The starting design is a 114-residue nanobody that sits against the helices of small ribosomal subunit protein bS20 from Phycisphaerae, with all three of its binding loops (CDRs) involved.

Target: MALPNNESTKKRVRQTVRRTALNRWRKLRLKTQTQTFESSLRGDDVGEATTQFRRLCRVLDKMSHTPILHRNTAARRKARMHARLKAMQEAAAA

Starting nanobody: QVQLVESGGGLVQVGGSLRLSCVVSGSVSSIYLMGWYRQAPGKRREMVADIYDDGSTDYAGSVKGRFTISRDNAKKTSYLQMNNVKPEDTGVYYCRLRGRSSYWGQGTQVTVSS

The two are predicted to dock like this:
Amino acid sequence: MALPNNESTKKRVRQTVRRTALNRWRKLRLKTQTQTFESSLRGDDVGEATTQFRRLCRVLDKMSHTPILHRNTAARRKARMHARLKAMQEAAAA
Amino acid sequence: QVQLVESGGGLVQVGGSLRLSCVVSGSVSSIYLMGWYRQAPGKRREMVADIYDDGSTDYAGSVKGRFTISRDNAKKTSYLQMNNVKPEDTGVYYCRLRGRSSYWGQGTQVTVSS
């Protein structure tokens, strides 16, 4: 009657491998989009920065429903990035 | 007219520390980003560190954990603290200011010797 524990362990290992790979991909997706938005803030195109901000927010919201990102962290990052975009927009309008 | 004046460059030994300063003179409104860039001989100018008007920062991966950017808005000054410097940090360091326009300093040489 030892098979249930052995099979439960094998299942846990398989799940861990899959989840680790998925979470690595999610972190990379978030990192890449964050870098893309930050690079746009160094450029001259407010419209591009606005587009990349919207994309970043979609990724943050999506990742906040996964283990890689707590919703409070996502909200904090969105607020920080929004403030950066707003400052760029205000400078361009001045 | 706006002028950016870098200072603090020079010789520093590997593992040492150096602090760069950039003073903005003239009338500039709505500065949202101050930053430091560097250029080694034969290489493109690259971003090193940025600081936004809310105090948040970004760093190039090669300097993260070793360099710290800060600013003093009252003095219109940004600072780059360079710790644990490496030979690859050698180059000309440029201050950049982003508001309505982009402004650059003339650069200050940093040379890391062994």

Every structure and outcome here is a computed prediction, untested by experiment. Residues are numbered sequentially along each chain, not by an antibody scheme, and mutations are always in the binder.

The binder surrounds target R42 with L33, M47, D50 and R96. Its Y32 and Y52 cover a largely hydrophobic patch around target L41, while its R98 and R100 reach the neighbouring target loop and the target's C-terminus, respectively.

## Design 1: D58S

Q: What happens when D58S removes a negative charge from CDR2?

A: The design ranks higher and becomes the current lead. Binder D58 forms a salt bridge with target R84 but also sits against the negative E38. Serine gives up the bridge and hydrogen-bonds to target E38, so relief from repulsion probably outweighs the loss.

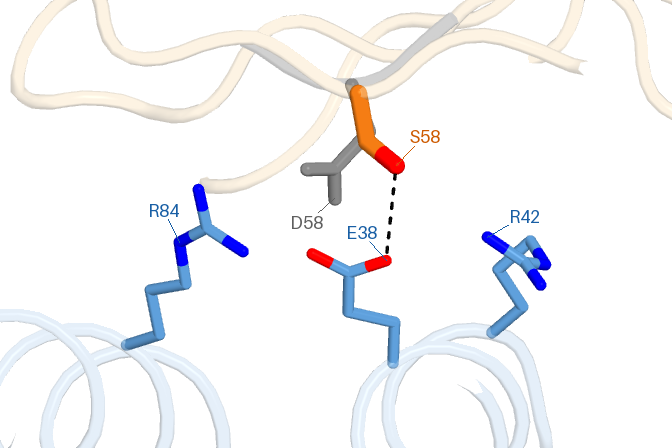
D58S beside target E38, R42 and R84, with the old side chain gray, the new one orange and target residues blue. Throughout, dashed lines are the polar contacts of just the one model drawn; some don't hold up in repeat predictions, and the text doesn't count them.

## Design 2: Y52K

Q: How does Y52K, from ring to flexible cation in CDR2, fare?

A: It ranks far lower. Tyrosine rests against target L41 and R84, whereas the mutant cannot be placed reliably. Lysine likely covers the leucine poorly and repels the arginine.

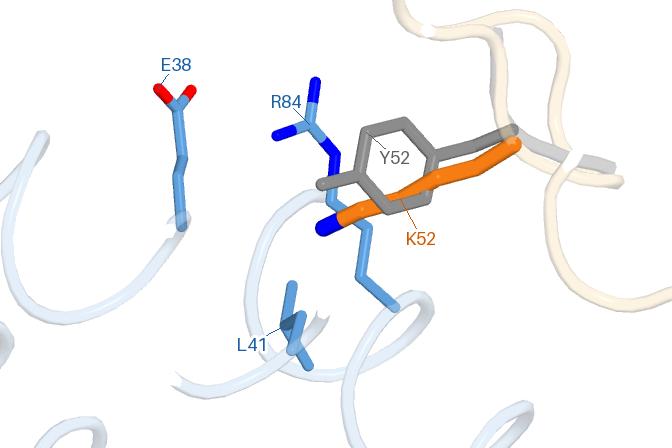
Y52K overlaid on the earlier pose, near target E38, L41 and R84.

## Design 3: Y32V and Y52N

Q: What if Y32V in CDR1 and Y52N in CDR2 shrink both tyrosines?

A: The ranking is about the same, and the current lead stays. The pose changes, however. Binder position 32 leaves target L41, A87, M88 and A91 for W25, L28, R29 and T32, while position 52 only grazes target R55. The tie therefore doesn't show that the original site tolerates small residues.

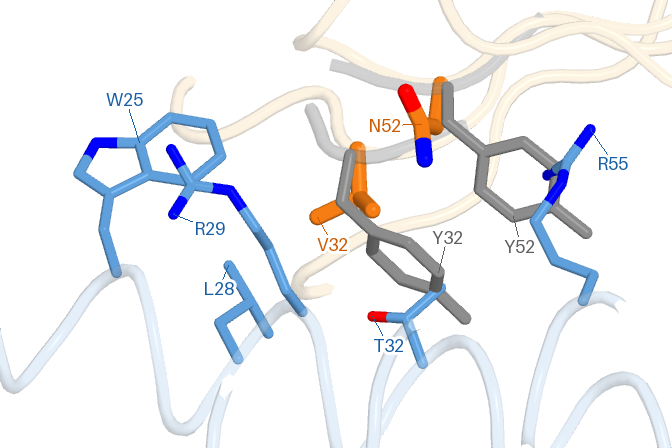
Y32V and Y52N near target W25, L28, R29, T32 and R55, with the old binder overlaid on the new pose.

## Design 4: Y52E and S58G

Q: What do Y52E and S58G do together in CDR2?

A: Binding becomes far less likely, by the model, and no clear pose emerges. The mutations remove the ring against target L41 and R84 and the hydroxyl that bonds to target E38. Either loss could be responsible.

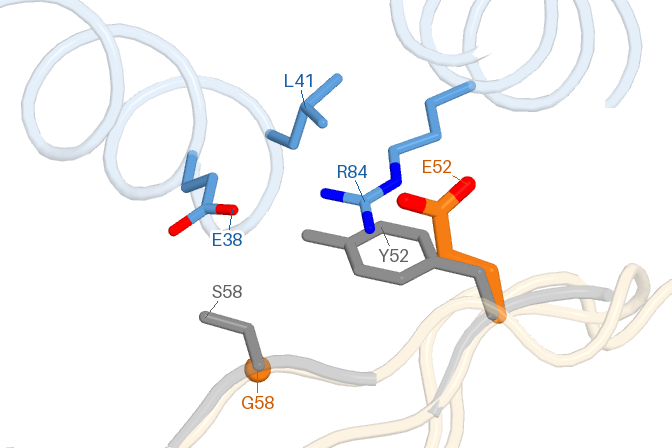
Y52E and S58G on the earlier pose, near target E38, L41 and R84.

## Design 5: Y52W

Q: Does a larger ring, Y52W, change things?

A: The ranking hardly moves, so tyrosine stays. Tryptophan keeps the contacts with target L41 and R84 and adds E38, suggesting room for a bigger aromatic but little to gain.

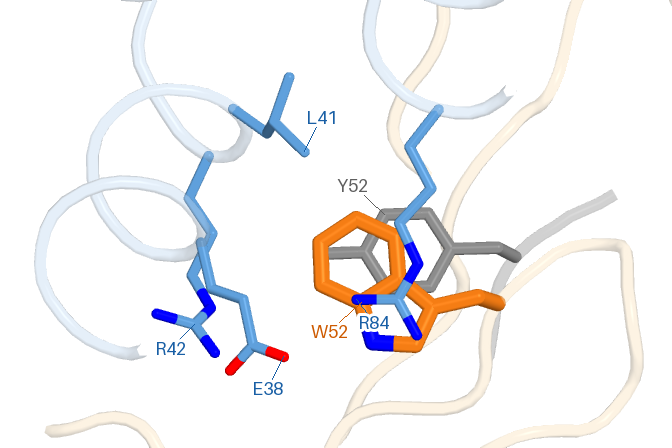
Y52W with target E38, L41, R42 and R84.

## Design 6: R98L

Q: What follows from R98L in CDR3?

A: The modelled interaction gets much weaker, with no dependable pose. Arginine hydrogen-bonds to the backbone of target G43 and forms a salt bridge with target D44. Leucine's hydrocarbon side chain can do neither, which probably explains the drop.

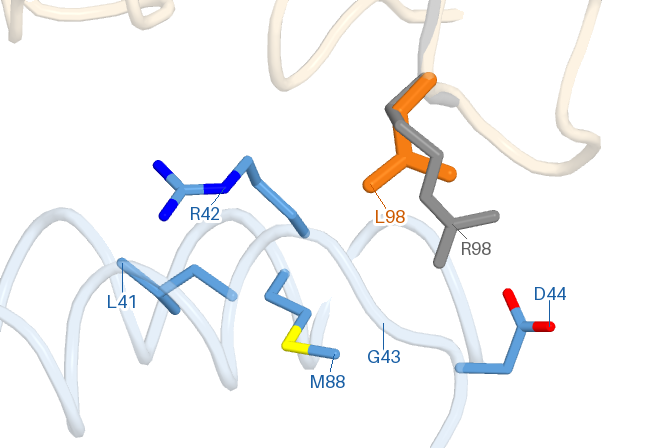
R98L on the earlier pose, near target R42, G43 and D44.

## Design 7: Y52F and D54V

Q: Where do Y52F and D54V, both in CDR2, leave the design?

A: Far below the current lead. Phenylalanine still meets target L41 and R84, and binder position 54 merely trades a faint contact with target R80 for one with R84. These contacts don't explain the fall.

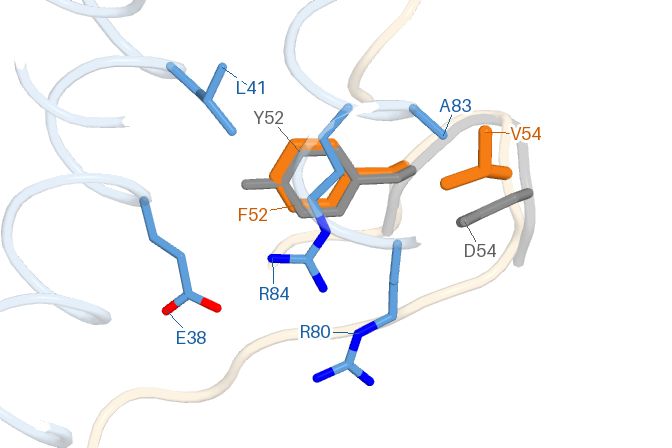
Y52F and D54V with target L41, R80 and R84.

## Design 8: S30M and R96E

Q: How about S30M in CDR1 with R96E in CDR3?

A: This design is far less likely to bind, by the model, and its placement is uncertain. In the current lead, S30 touches target A91 and R96 hydrogen-bonds to the backbone of target R42. Glutamate cannot replace arginine as a donor, though methionine's bulk may also matter.

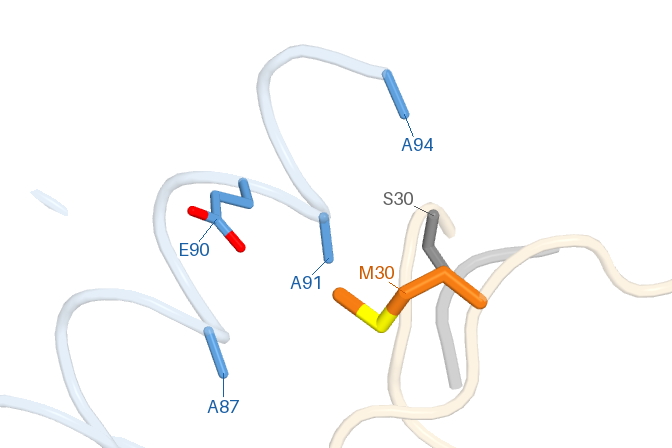
S30M on the earlier pose, near target A87, E90, A91 and A94.

## Design 9: D54F

Q: What does D54F, from acid to aromatic in CDR2, do?

A: It ranks about level and is not kept. Aspartate only brushes target R80, while phenylalanine lies against target A83 and R84. Other contacts shift: binder T57 gains a backbone hydrogen bond to target R84, for example, but binder Y32 and Y52 lose contacts with target L41. Gains and losses may cancel.

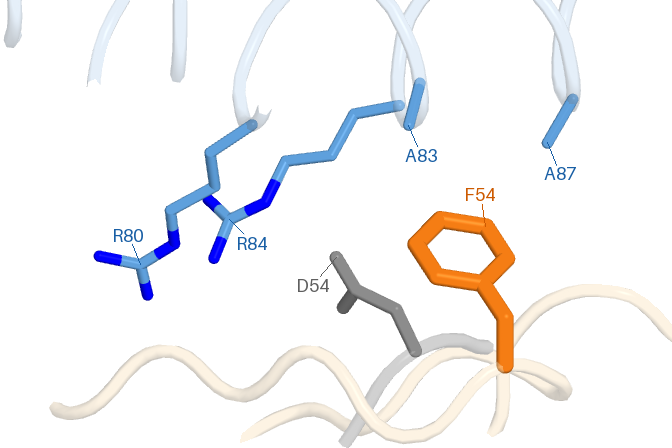
D54F with target R80, A83, R84 and A87.

## Design 10: D50M

Q: And replacing another CDR2 acid, with D50M?

A: The modelled interaction weakens sharply, leaving no settled pose. Binder D50 forms a salt bridge with target R42. Neutral methionine probably leaves that enclosed arginine without a compensating charge.

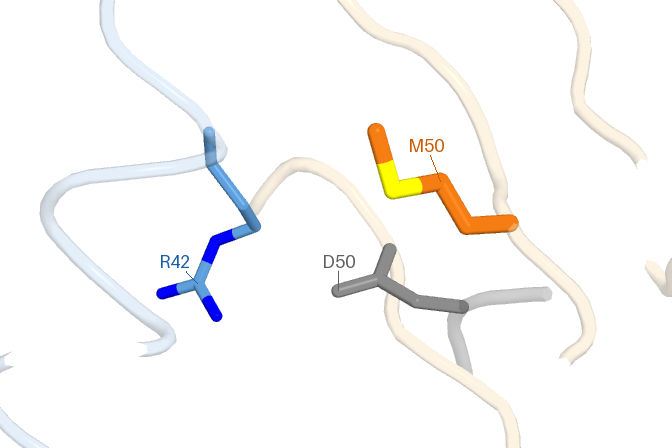
D50M beside target R42.

## Design 11: Y32I

Q: How does Y32I in CDR1 compare?

A: It roughly ties with the current lead, which stays. Tyrosine hydrogen-bonds to the backbone of target L41 and covers A87, M88 and A91. Isoleucine instead meets target L28, R29 and T32 in a different pose. As in design 3, the move suggests that tyrosine helps select the original site.

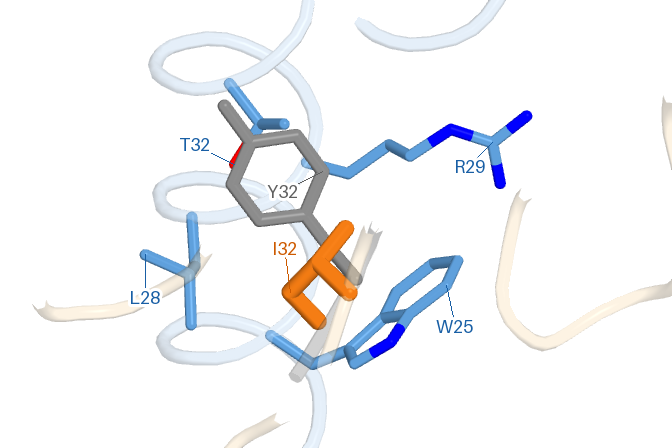
Y32I near target W25, L28, R29 and T32, with the old binder overlaid on the new pose.

## Design 12: D54N and S58G

Q: What comes of pairing D54N with S58G in CDR2?

A: A far lower ranking, without a reliable pose. Binder D54 has only a glancing contact with target R80, while S58 hydrogen-bonds to target E38. Glycine removes that bond and may loosen the backbone, but S58G is not tested alone.

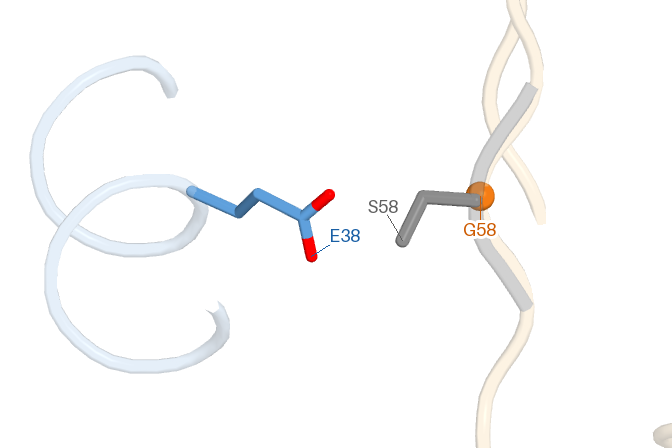
S58G beside target E38.

## Design 13: L33N and R98L

Q: What if L33N in CDR1 accompanies R98L in CDR3?

A: The model finds binding much less likely and settles on no pose. Hydrophobic cover for target R42 is removed along with the bonds to target G43 and D44. R98L alone already causes a large drop, so the effect of L33N is unknown.

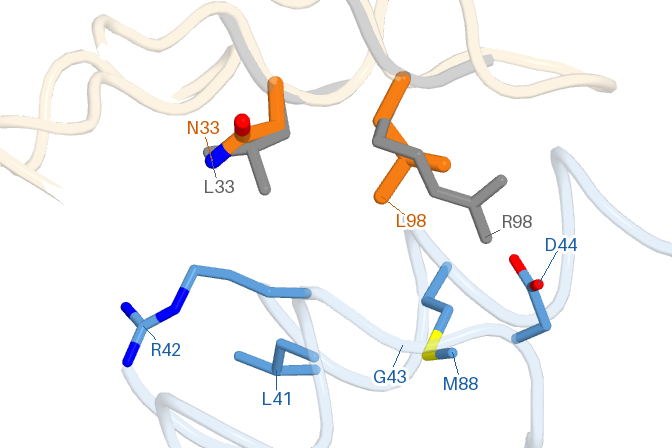
L33N and R98L on the earlier pose, near target L41, R42, G43 and D44.

## Design 14: L33I and D53K

Q: How do L33I in CDR1 and D53K in CDR2 fare together?

A: The modelled interaction gets stronger, and both join D58S in the current lead. Isoleucine keeps leucine's contact with target R42 and adds L41. Binder D53 has no steady partner, whereas lysine lies along target A87 and forms a salt bridge with target E90. Better packing and charge pairing are both plausible, and their shares cannot be separated.

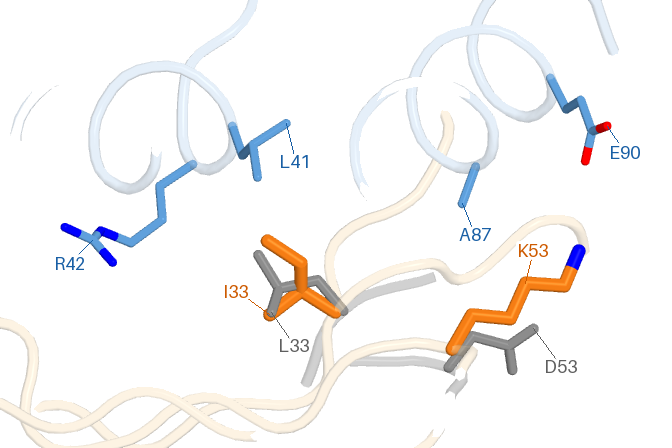
L33I and D53K with target L41, R42, A87 and E90.

## Design 15: G99R

Q: What happens when G99R adds a long side chain to CDR3?

A: The design ranks far lower. Both residues only skim target A91, so the contacts offer no explanation. The loop may need glycine's backbone freedom.

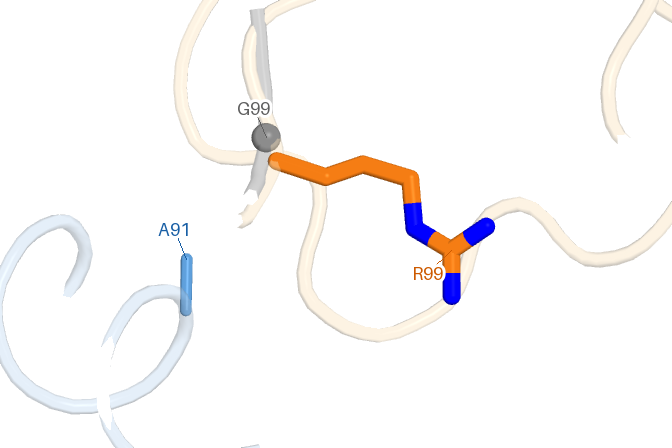
G99R beside target A91.

## Design 16: Y32W and D54R

Q: What about Y32W in CDR1 with D54R in CDR2?

A: The modelled interaction is far weaker and the pose unresolved. Tryptophan alters the residue that bonds to target L41, and arginine puts a positive charge where aspartate lightly touches target R80 and A83. Crowding, repulsion or both could be at work.

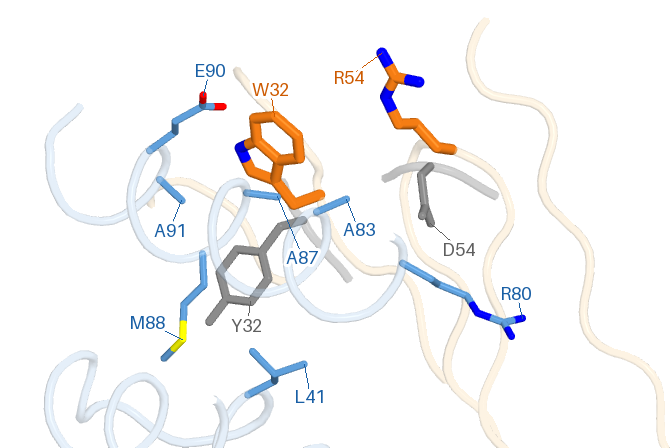
Y32W and D54R on the earlier pose, near target L41, R80, A83 and M88.

## Design 17: Y32T and S58H

Q: Where does Y32T in CDR1 with S58H in CDR2 rank?

A: Far lower, with no trustworthy pose. Threonine is probably too short to span target L41, A87, M88 and A91 as tyrosine does, and histidine may not reproduce serine's bond to target E38. Neither mutation is isolated here.

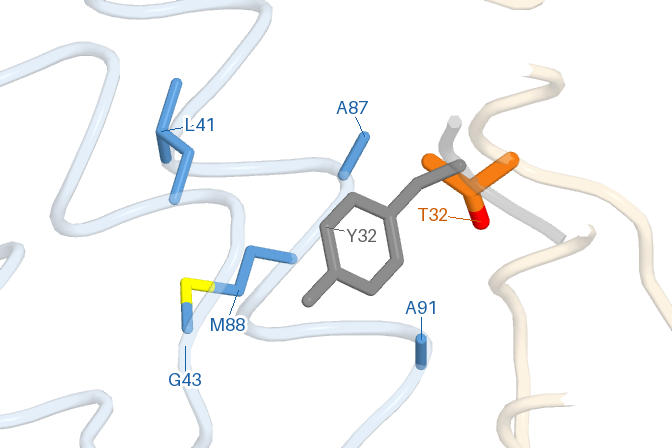
Y32T on the earlier pose, near target L41, A87, M88 and A91.

## What this target wants

The best design carries L33I, D53K and D58S. It ranks far higher than the start, and its predicted interface is moderately confident.

Final nanobody: QVQLVESGGGLVQVGGSLRLSCVVSGSVSSIYIMGWYRQAPGKRREMVADIYKDGSTSYAGSVKGRFTISRDNAKKTSYLQMNNVKPEDTGVYYCRLRGRSSYWGQGTQVTVSS

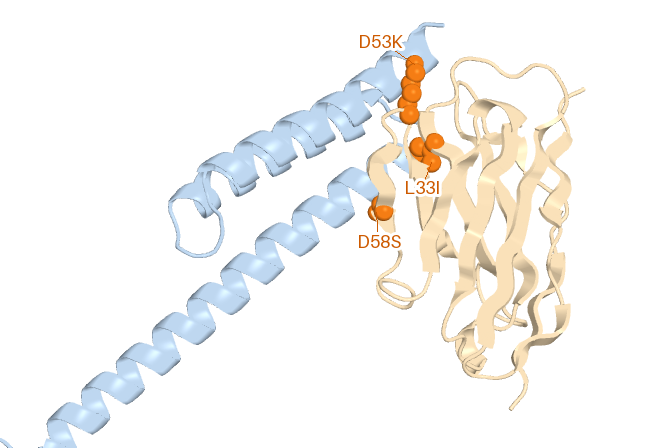
The final complex, with the target pale blue, the binder pale orange and the mutated side chains as orange spheres.

The predictions favor a binder that encloses target R42, with an acid at binder position 50, hydrophobic residues at 33 and 47, and arginine at 96 to bond to the target backbone. Around target L41, they favor binder tyrosine at 32 and tyrosine or tryptophan at 52.

At the edges, the favored binder matches the local charge: arginine at 98 for target D44, a small neutral hydrogen-bonding residue at 58 for target E38, and lysine at 53 for target E90, though that lysine is tested only with L33I.

The predictions argue against an acid beside target E38, lysine at binder position 52, hydrophobic replacements for binder D50 or R98, and arginine in place of binder G99. They also call for care in shrinking binder Y32, since a similar ranking can hide a move to another site.